Designing a minibinder against an Acorus reverse transcriptase zinc-binding domain-containing protein

The target is a reverse transcriptase zinc-binding domain-containing protein from Acorus, possibly a single domain of it: MRSQEGNSLLANRKPILYTWKLPCKIKIFLWLVLQGQLLTKVYRAKWRPSELMNCALCGEMPESIEHLLLTCHRAVRFWDRFGTMAGFRCQFHNLNELWEVMFERLIQGEKSIQARFWCIVVPADLWALWRARNALIFRNQTFYMENLWEDSLFLLKDWGRYLVGARTFVTLVSYK

The starting binder has 63 residues in three helices: MDELAKILREAIKYLIKNSDDEEDSEKAKDILERLERKSKKSKSSISPDDVIDLFDEFLNLLT

In silico complex, binder last:
């Protein structure tokens, strides 16, 4: 498999840790996700071949990083809800698309409200999806989309002030 | 596996250097010390199970 993404974007993923105004733990988590180093069931099966690989959210497909976070039908509904609420289209088919959106914000100084929105929403949504997945696996909880939604909104309100214009972000999320 | 251990090591060091929470830093230091100790076995590289277990501990510290 060729190196994902053209070297320069992927090779610069470490600098994203240093320049983003997000909580330290969240930056590290996002960097690990974008490195493809989240320990999903598909990842673990490389060393434990007998391990069950079914996605914890849907139960229907192997739990790869991109399936769990982006293409699982439950993840798609979650991302679609944000896109509908914010009036911005959201189509992330792989991790490199996420990286490109956020990398342009950091490198090119993108000032659009859409870019600023996604730079906060993407980390919050990835974090919420991972936490919901762990709740299903380790705490035997039932999946409810509304819980995932409320967790992500809580994170967005808590973290939104870190990126820029915290008042603008809070107004956008609260108004919708 | 060596790449996963390298990535884990880098992530732990970043948390140690940049965390405002001393408890998080101390937990991260403990994970790093255990990673380094297991990496220095005289005849083989670190086992996949050890790296995965330490990575799980770190992910739990993060989330």
């Amino acid at each position: 498999m060729r190196s994902q993404e053209g070297n320069s974007l992927l090779a610069n993923r470490k600098p994203i840790l240093y320049t983003w105004k997000l909580p330290c733990k969240i930056k590290i988590f996002l960097w690990l996700v974008l490195q493809g180093q989240l320990l999903t069931k598909v990842y673990r099966a490389k060393w434990r071949p007998s391990e069950l690989m079914n996605c914890a959210l849907c139960g229907e497909m192997p739990e790869s990083i991109e399936h769990l976070l982006l293409t699982c039908h439950r993840a798609v509904r979650f991302w679609d809800r944000f896109g509908t609420m914010a009036g911005f289209r959201c189509q992330f088919h792989n991790l490199n698309e996420l990286w490109e959106v956020m990398f342009e914000r950091l490198i090119q100084g993108e000032k659009s409200i859409q870019a600023r929105f996604w730079c906060i929403v993407v980390p919050a949504d990835l974090w919420a999806l991972w936490r919901a997945r762990n709740a299903l696996i380790f705490r035997n909880q039932t999946f409810y989309m509304e819980n995932l939604w409320e967790d992500s909104l809580f994170l967005l309100k808590d973290w939104g002030r870190y990126l820029v214009g915290a008042r603008t972000f809070v107004t956008l999320v609260s108004y919708k | 596996m060596d790449e996963l251990a390298k990535i884990l090591r880098e992530a732990i060091k970043y948390l140690i250097k940049n965390s405002d929470d001393e408890e998080d830093s101390e937990k991260a230091k403990d994970i790093l010390e255990r990673l380094e100790r297991k990496s220095k076995k005289s005849k083989s590289s670190i086992s996949p199970d050890d790296v995965i277990d330490l990575f799980d501990e770190f992910l739990n510290l993060l989330t």

The site is mostly helical. It offers hydrophobic surface at target I28, F29, W31, L32, L39, Y43, W47, W127 and W130, along with positive charges at K14, K25, K27, R44, R48, R131 and R139. The binder's first helix lies along target I28 and W31, its second reaches K25, and its third runs from W47 toward W127. Nothing here is measured: the structures are computed, and every outcome is inferred from them. Each round makes changes to the binder and compares the result with the baseline, the best design up to that point.

Round 1. Y14H and D24F are made together. Y14, in the first helix, lies against target L17, Y18, C24 and I28 and hydrogen bonds to K27 and the L17 backbone. D24, in the second, forms a salt bridge with target K25. The pair is predicted to impair binding severely and is dropped. H14 touches only I28, and F24 rests against K25 with no charge to offer it. Histidine probably lacks the reach of tyrosine, but either change could account for the damage.

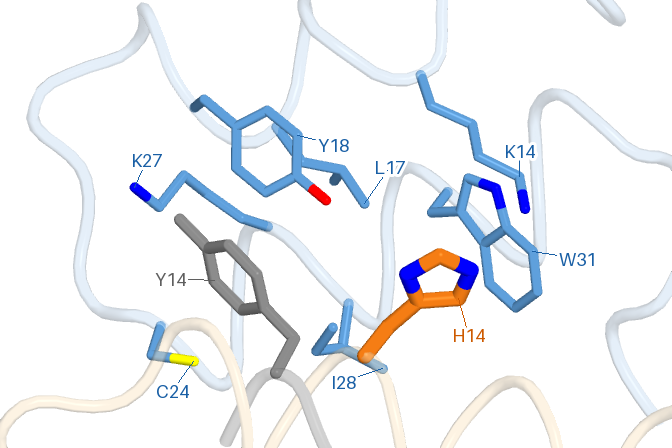
Y14H near target L17, Y18, C24, K27 and I28, with the old side chain in gray, the new one in orange and target residues in blue. Each close-up shows one of several predicted models, with close polar atoms joined by dashes; the text counts only contacts that most of the models share.

Round 2. I7A shortens a first-helix side chain that sits against target W31 and Q37. Predicted binding is essentially unchanged, and the baseline stays. A7 still meets Q37 but no longer W31, which suggests that the isoleucine's contact with that ring is worth little.

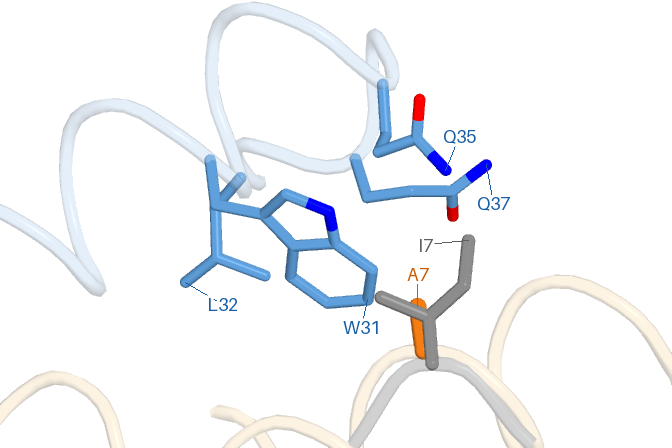
I7A beside target W31, L32, Q35 and Q37.

Round 3. E3K reverses a charge near the start of the first helix, where E3 has no consistent partner on the target. The change makes no real difference to predicted binding and is not kept. K3 finds no partner either, the likely reason its charge matters so little. Elsewhere, binder I52 gains contact with target R48, and binder Y14 loses its hydrogen bond to target K27.

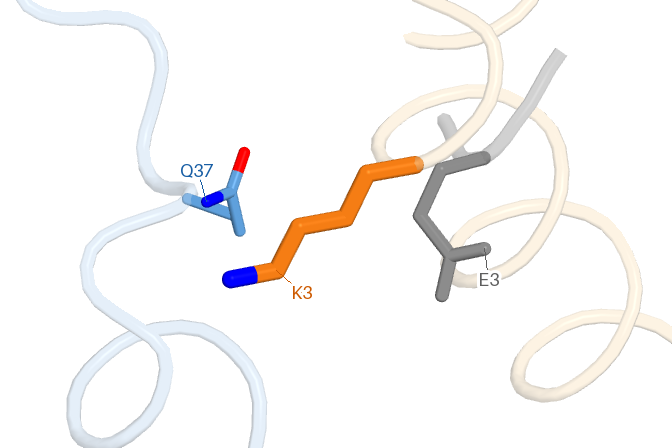
E3K with target Q37.

Round 4. N18I replaces a first-helix residue that grazes target C24, and I52W enlarges a third-helix residue resting on target W47. Together they are predicted to impair binding greatly, and both are discarded. The variant cannot be placed on the target with confidence, so its contacts are unknown. Tryptophan may be too bulky for the space beside W47, though N18I could also be responsible.

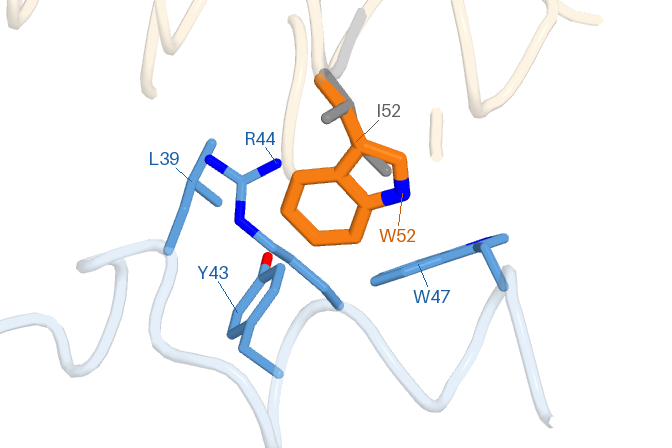
I52W near target L39, Y43, R44 and W47, with the variant laid onto the earlier design's pose.

Round 5. D49P and I52N both alter the third helix, where D49 forms a salt bridge with target R48 and I52 lies against target W47. The prediction is that they impair binding, so the baseline holds. P49 makes no lasting contact, and N52 only brushes L39, Y43 and W47. Losing the charge pair and putting a polar amide on a hydrophobic patch are both plausible costs.

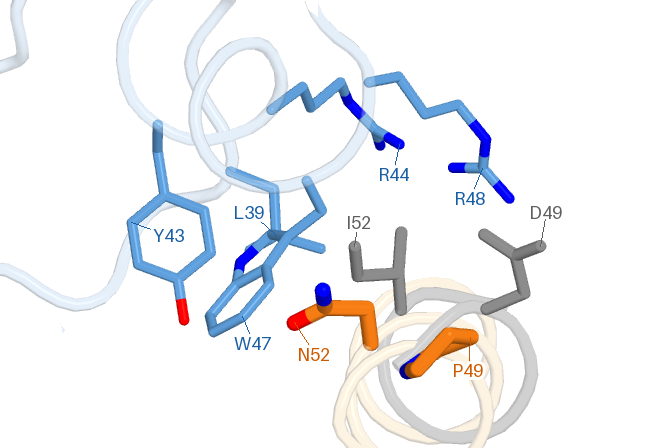
I52N and D49P with target L39, Y43, R44, W47 and R48.

Round 6. M1I changes the N-terminal residue, which touches target W47. L61F changes a third-helix residue whose backbone hydrogen bonds to target K25. This combination is predicted to impair binding and is set aside. I1 keeps the W47 contact, while F61 leans on K25 without the hydrogen bond. The ring may shift the helix end enough to break that bond, but an effect of M1I cannot be excluded.

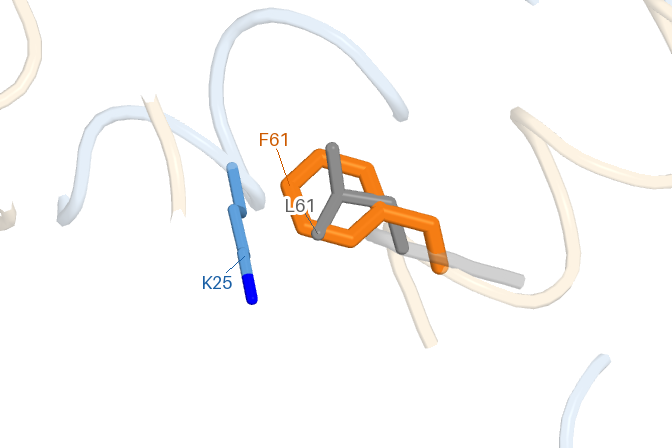
L61F beside target K25.

Round 7. I7F and L35F introduce two aromatic rings. I7 touches target W31 and Q37, while L35, in the second helix, has no regular contact with the target. The pair is predicted to improve binding, and both changes enter the baseline. F7 retains W31 and Q37 and also reaches target Q35. F35 stays off the interface. The gain could come from broader coverage by F7 or from F35 steadying the binder's fold, and this round cannot separate the two.

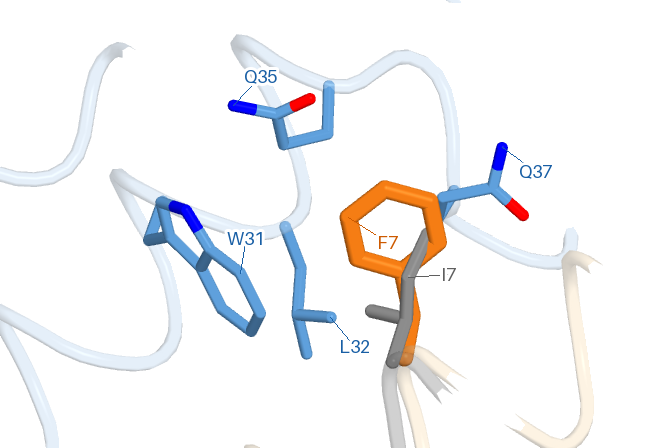
I7F with target W31, L32, Q35 and Q37.

Round 8. F7A removes the ring that now spans target W31, Q35 and Q37, leaving binder F35 in place. Predicted binding holds about level, and F7 remains in the baseline. A7 still touches W31 and Q37. The ring therefore looks dispensable, which points indirectly to L35F as a source of the previous gain, although contacts with the target do not explain how.

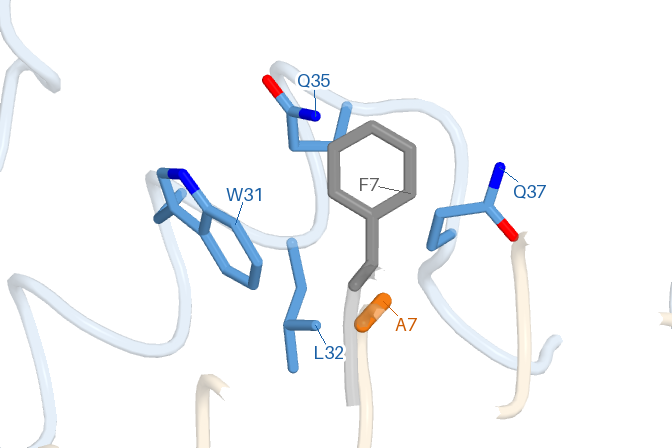
F7A near target W31, L32, Q35 and Q37.

Round 9. F55M puts a flexible side chain in the middle of the third helix, where F55 covers target L32, Q37 and L39. The change is predicted neither to improve nor to impair binding appreciably, so F55 stays. M55 touches only L39. A sizeable hydrophobic side chain seems to be enough here, with or without a ring.

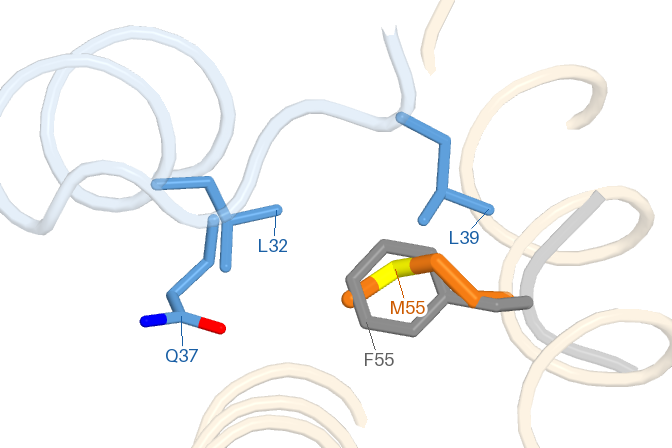
F55M against target L32, Q37 and L39.

Round 10. T63E changes the C-terminal residue. T63 sits against target W127 and W130, and its backbone hydrogen bonds to target R131. This change is predicted to improve binding and is carried forward. E63 gives up W130 and R131 but keeps W127, hydrogen bonds to N134 and forms a salt bridge with R139. Binder L59 now meets W130. Glutamate probably suits this spot because its carbon chain can lie along W127 while its carboxylate reaches polar partners beyond the range of threonine.

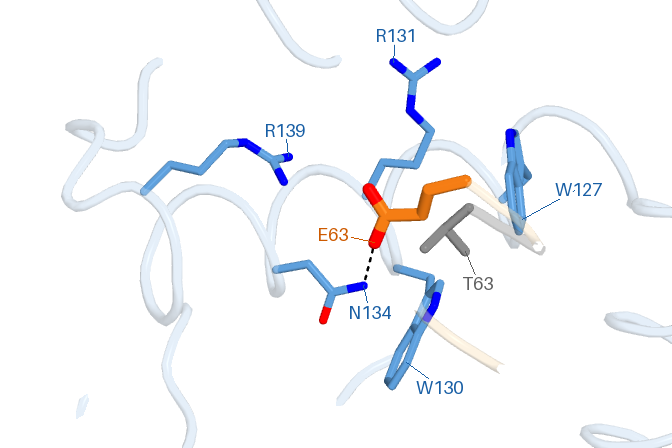
T63E among target W127, W130, R131, N134 and R139.

Round 11. L15F enlarges a first-helix residue touching target I28, and D24Y replaces the aspartate paired with target K25. The two are predicted to impair binding, and neither is adopted. F15 reaches target C24 as well as I28, but Y24 makes no sustained contact. Binder L62 takes over the backbone hydrogen bond to K25 from binder L61 and loses I28. As in round 1, the salt bridge is gone and may be missed, though crowding by F15 could also contribute.

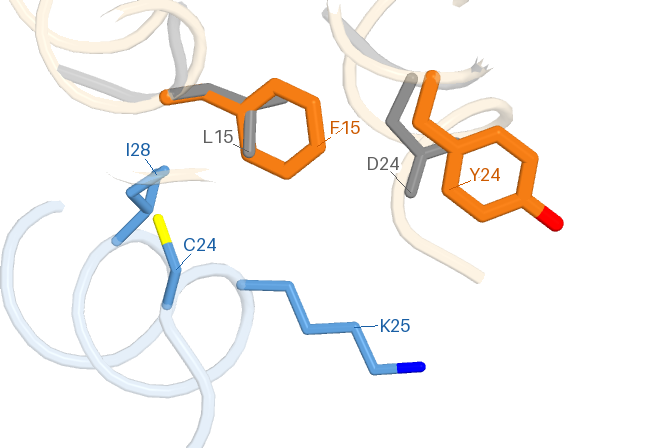
L15F and D24Y with target C24, K25 and I28.

Round 12. E10I replaces a first-helix glutamate that forms a salt bridge with target K14 and rests against target W31. Binding is predicted to stay much the same, and the baseline keeps E10. I10 holds the W31 contact without the salt bridge. That charge pair may contribute little, or a more hydrophobic partner for W31 may offset its loss.

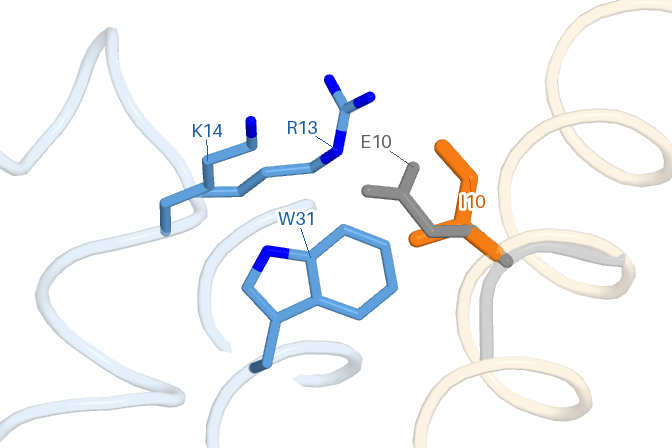
E10I near target R13, K14 and W31.

Round 13. P48V and E63W are combined. P48 begins the third helix against target W47, and E63 engages target W127, N134 and R139. The pair is predicted to impair binding sharply and goes no further. V48 still touches W47. W63 meets W127, N134 and F138, but the hydrogen bond and salt bridge disappear, and binder L62 loses target F29. The missing polar interactions are a likely cost, though removing proline could also disturb the start of the helix.

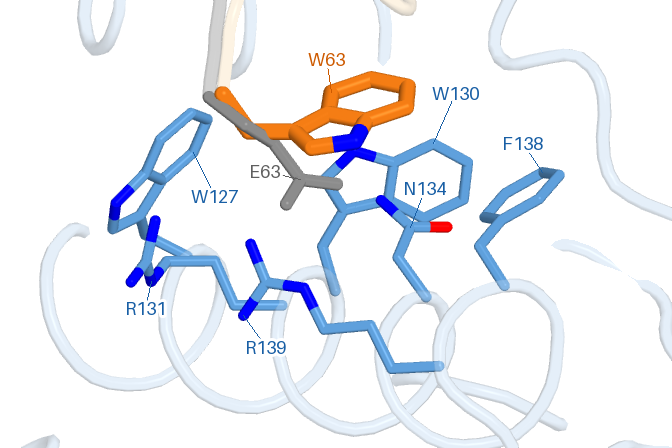
E63W with target W127, W130, R131, N134, F138 and R139.

Round 14. F7A is tried on the baseline that now carries E63, with F7 still lying across target W31, Q35 and Q37. Predicted binding hardly moves, and the change is not retained. A7 loses only Q35, in keeping with the inference that this extra contact adds little.

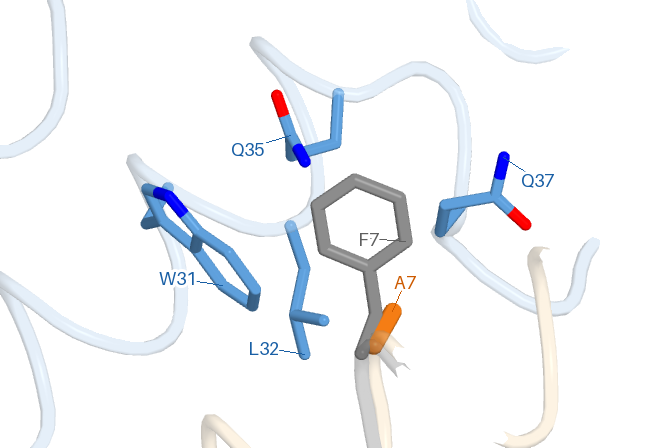
F7A beside target W31, L32, Q35 and Q37.

Round 15. E3K is also revisited, with E3 now just skimming target Q37. No meaningful shift in binding is predicted, so the baseline stands. K3 skims Q37 in the same way. The position appears too peripheral for either charge to matter.

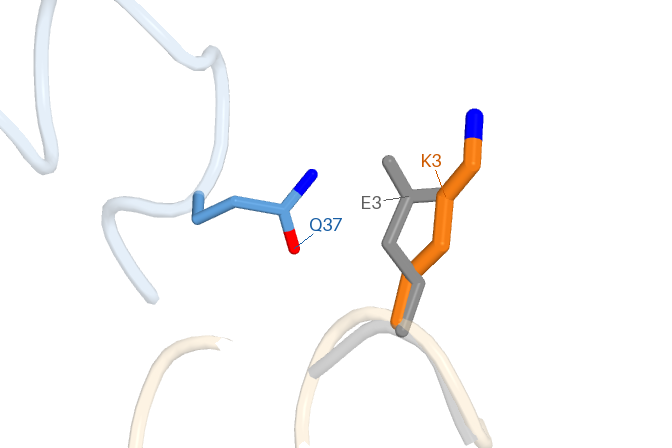
E3K near target Q37.

Round 16. F7W enlarges the ring over target W31, Q35 and Q37, while E63N shortens and neutralizes the residue that engages target W127, N134 and R139. These changes are predicted to impair binding by a wide margin and are rejected. W7 keeps the same partners. N63 hydrogen bonds to N134 but loses W127 and R139, and binder L62 again loses target F29. The contacts make E63N the likelier cause, although the bulk of W7 is not tested alone.

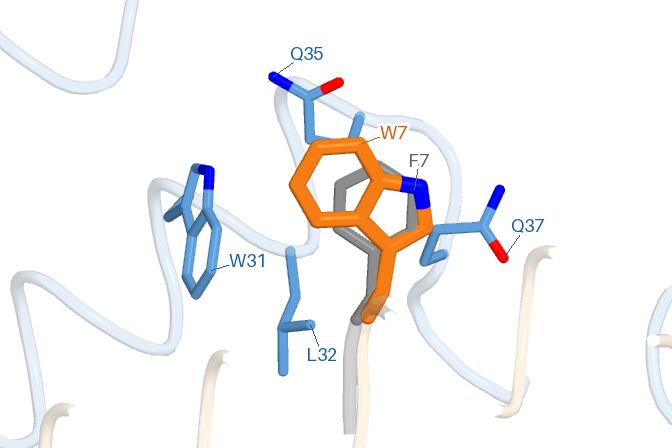
F7W with target W31, L32, Q35 and Q37.

Round 17. A11L enlarges a small first-helix residue that only lightly meets target I28 and W31. The change is predicted to impair binding, and A11 stays. L11 fits against I28, W31 and L32, but binder E10 loses target W31, binder L59 loses target W130 and binder L62 loses target F29. Leucine probably acts as a wedge, gaining local contact while lifting other parts of the binder away.

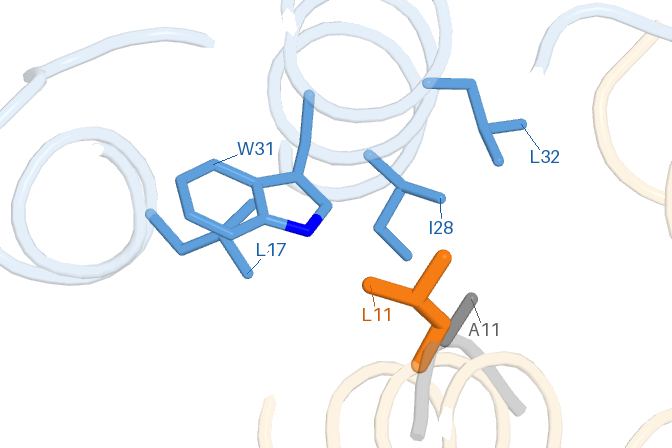
A11L among target L17, I28, W31 and L32.

The best design overall is the baseline from round 10, carrying I7F, L35F and T63E. It is predicted to improve binding greatly over the start, and its interface is modelled with confidence. Its sequence is: MDELAKFLREAIKYLIKNSDDEEDSEKAKDILERFERKSKKSKSSISPDDVIDLFDEFLNLLE

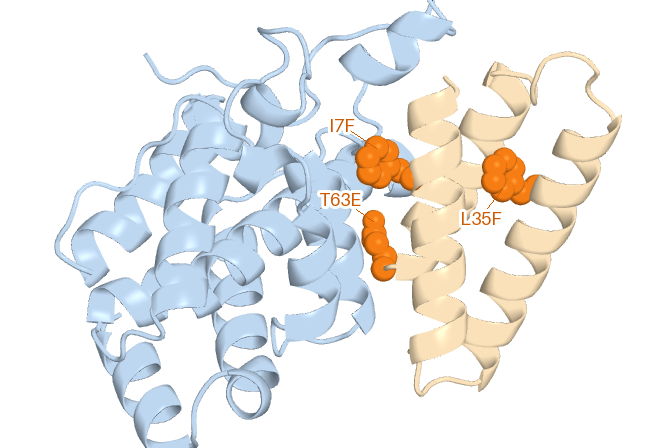
The final complex, with the target in pale blue, the binder in pale orange and the side chains that differ from the start as orange spheres.

For this target, the predictions favor a close hydrophobic fit bordered by acidic side chains. Binder L15, F55, F58 and L62 cover target I28, F29, L32 and L39, with methionine tolerated at 55. Binder M1, L4, P48 and I52 gather around target W47, and binder L59 covers target W130. The clearest preferences come from single changes: glutamate at binder position 63, reaching target N134 and R139, and alanine rather than leucine at 11.

The predictions also favor keeping binder Y14 for its ring and hydrogen bonds, a medium hydrophobic side chain at 52, and the aspartates at 24 and 49 that pair with target K25 and R48, though these are tested only in paired changes. Binder D53 and D56 add salt bridges to target R48 and R44 but are untested. Binder F7 and F35 are worth keeping as a pair, even though alanine serves about as well at 7. Positions 3 and 10 tolerate the alternatives tried.

The predictions argue against extra bulk at binder position 11 and, less directly, against large rings at 52 or 61 and against removing the negative charge at 24, 49 or 63. A larger side chain that touches more of the target can still lower predicted affinity when the rest of the interface has to shift to make room.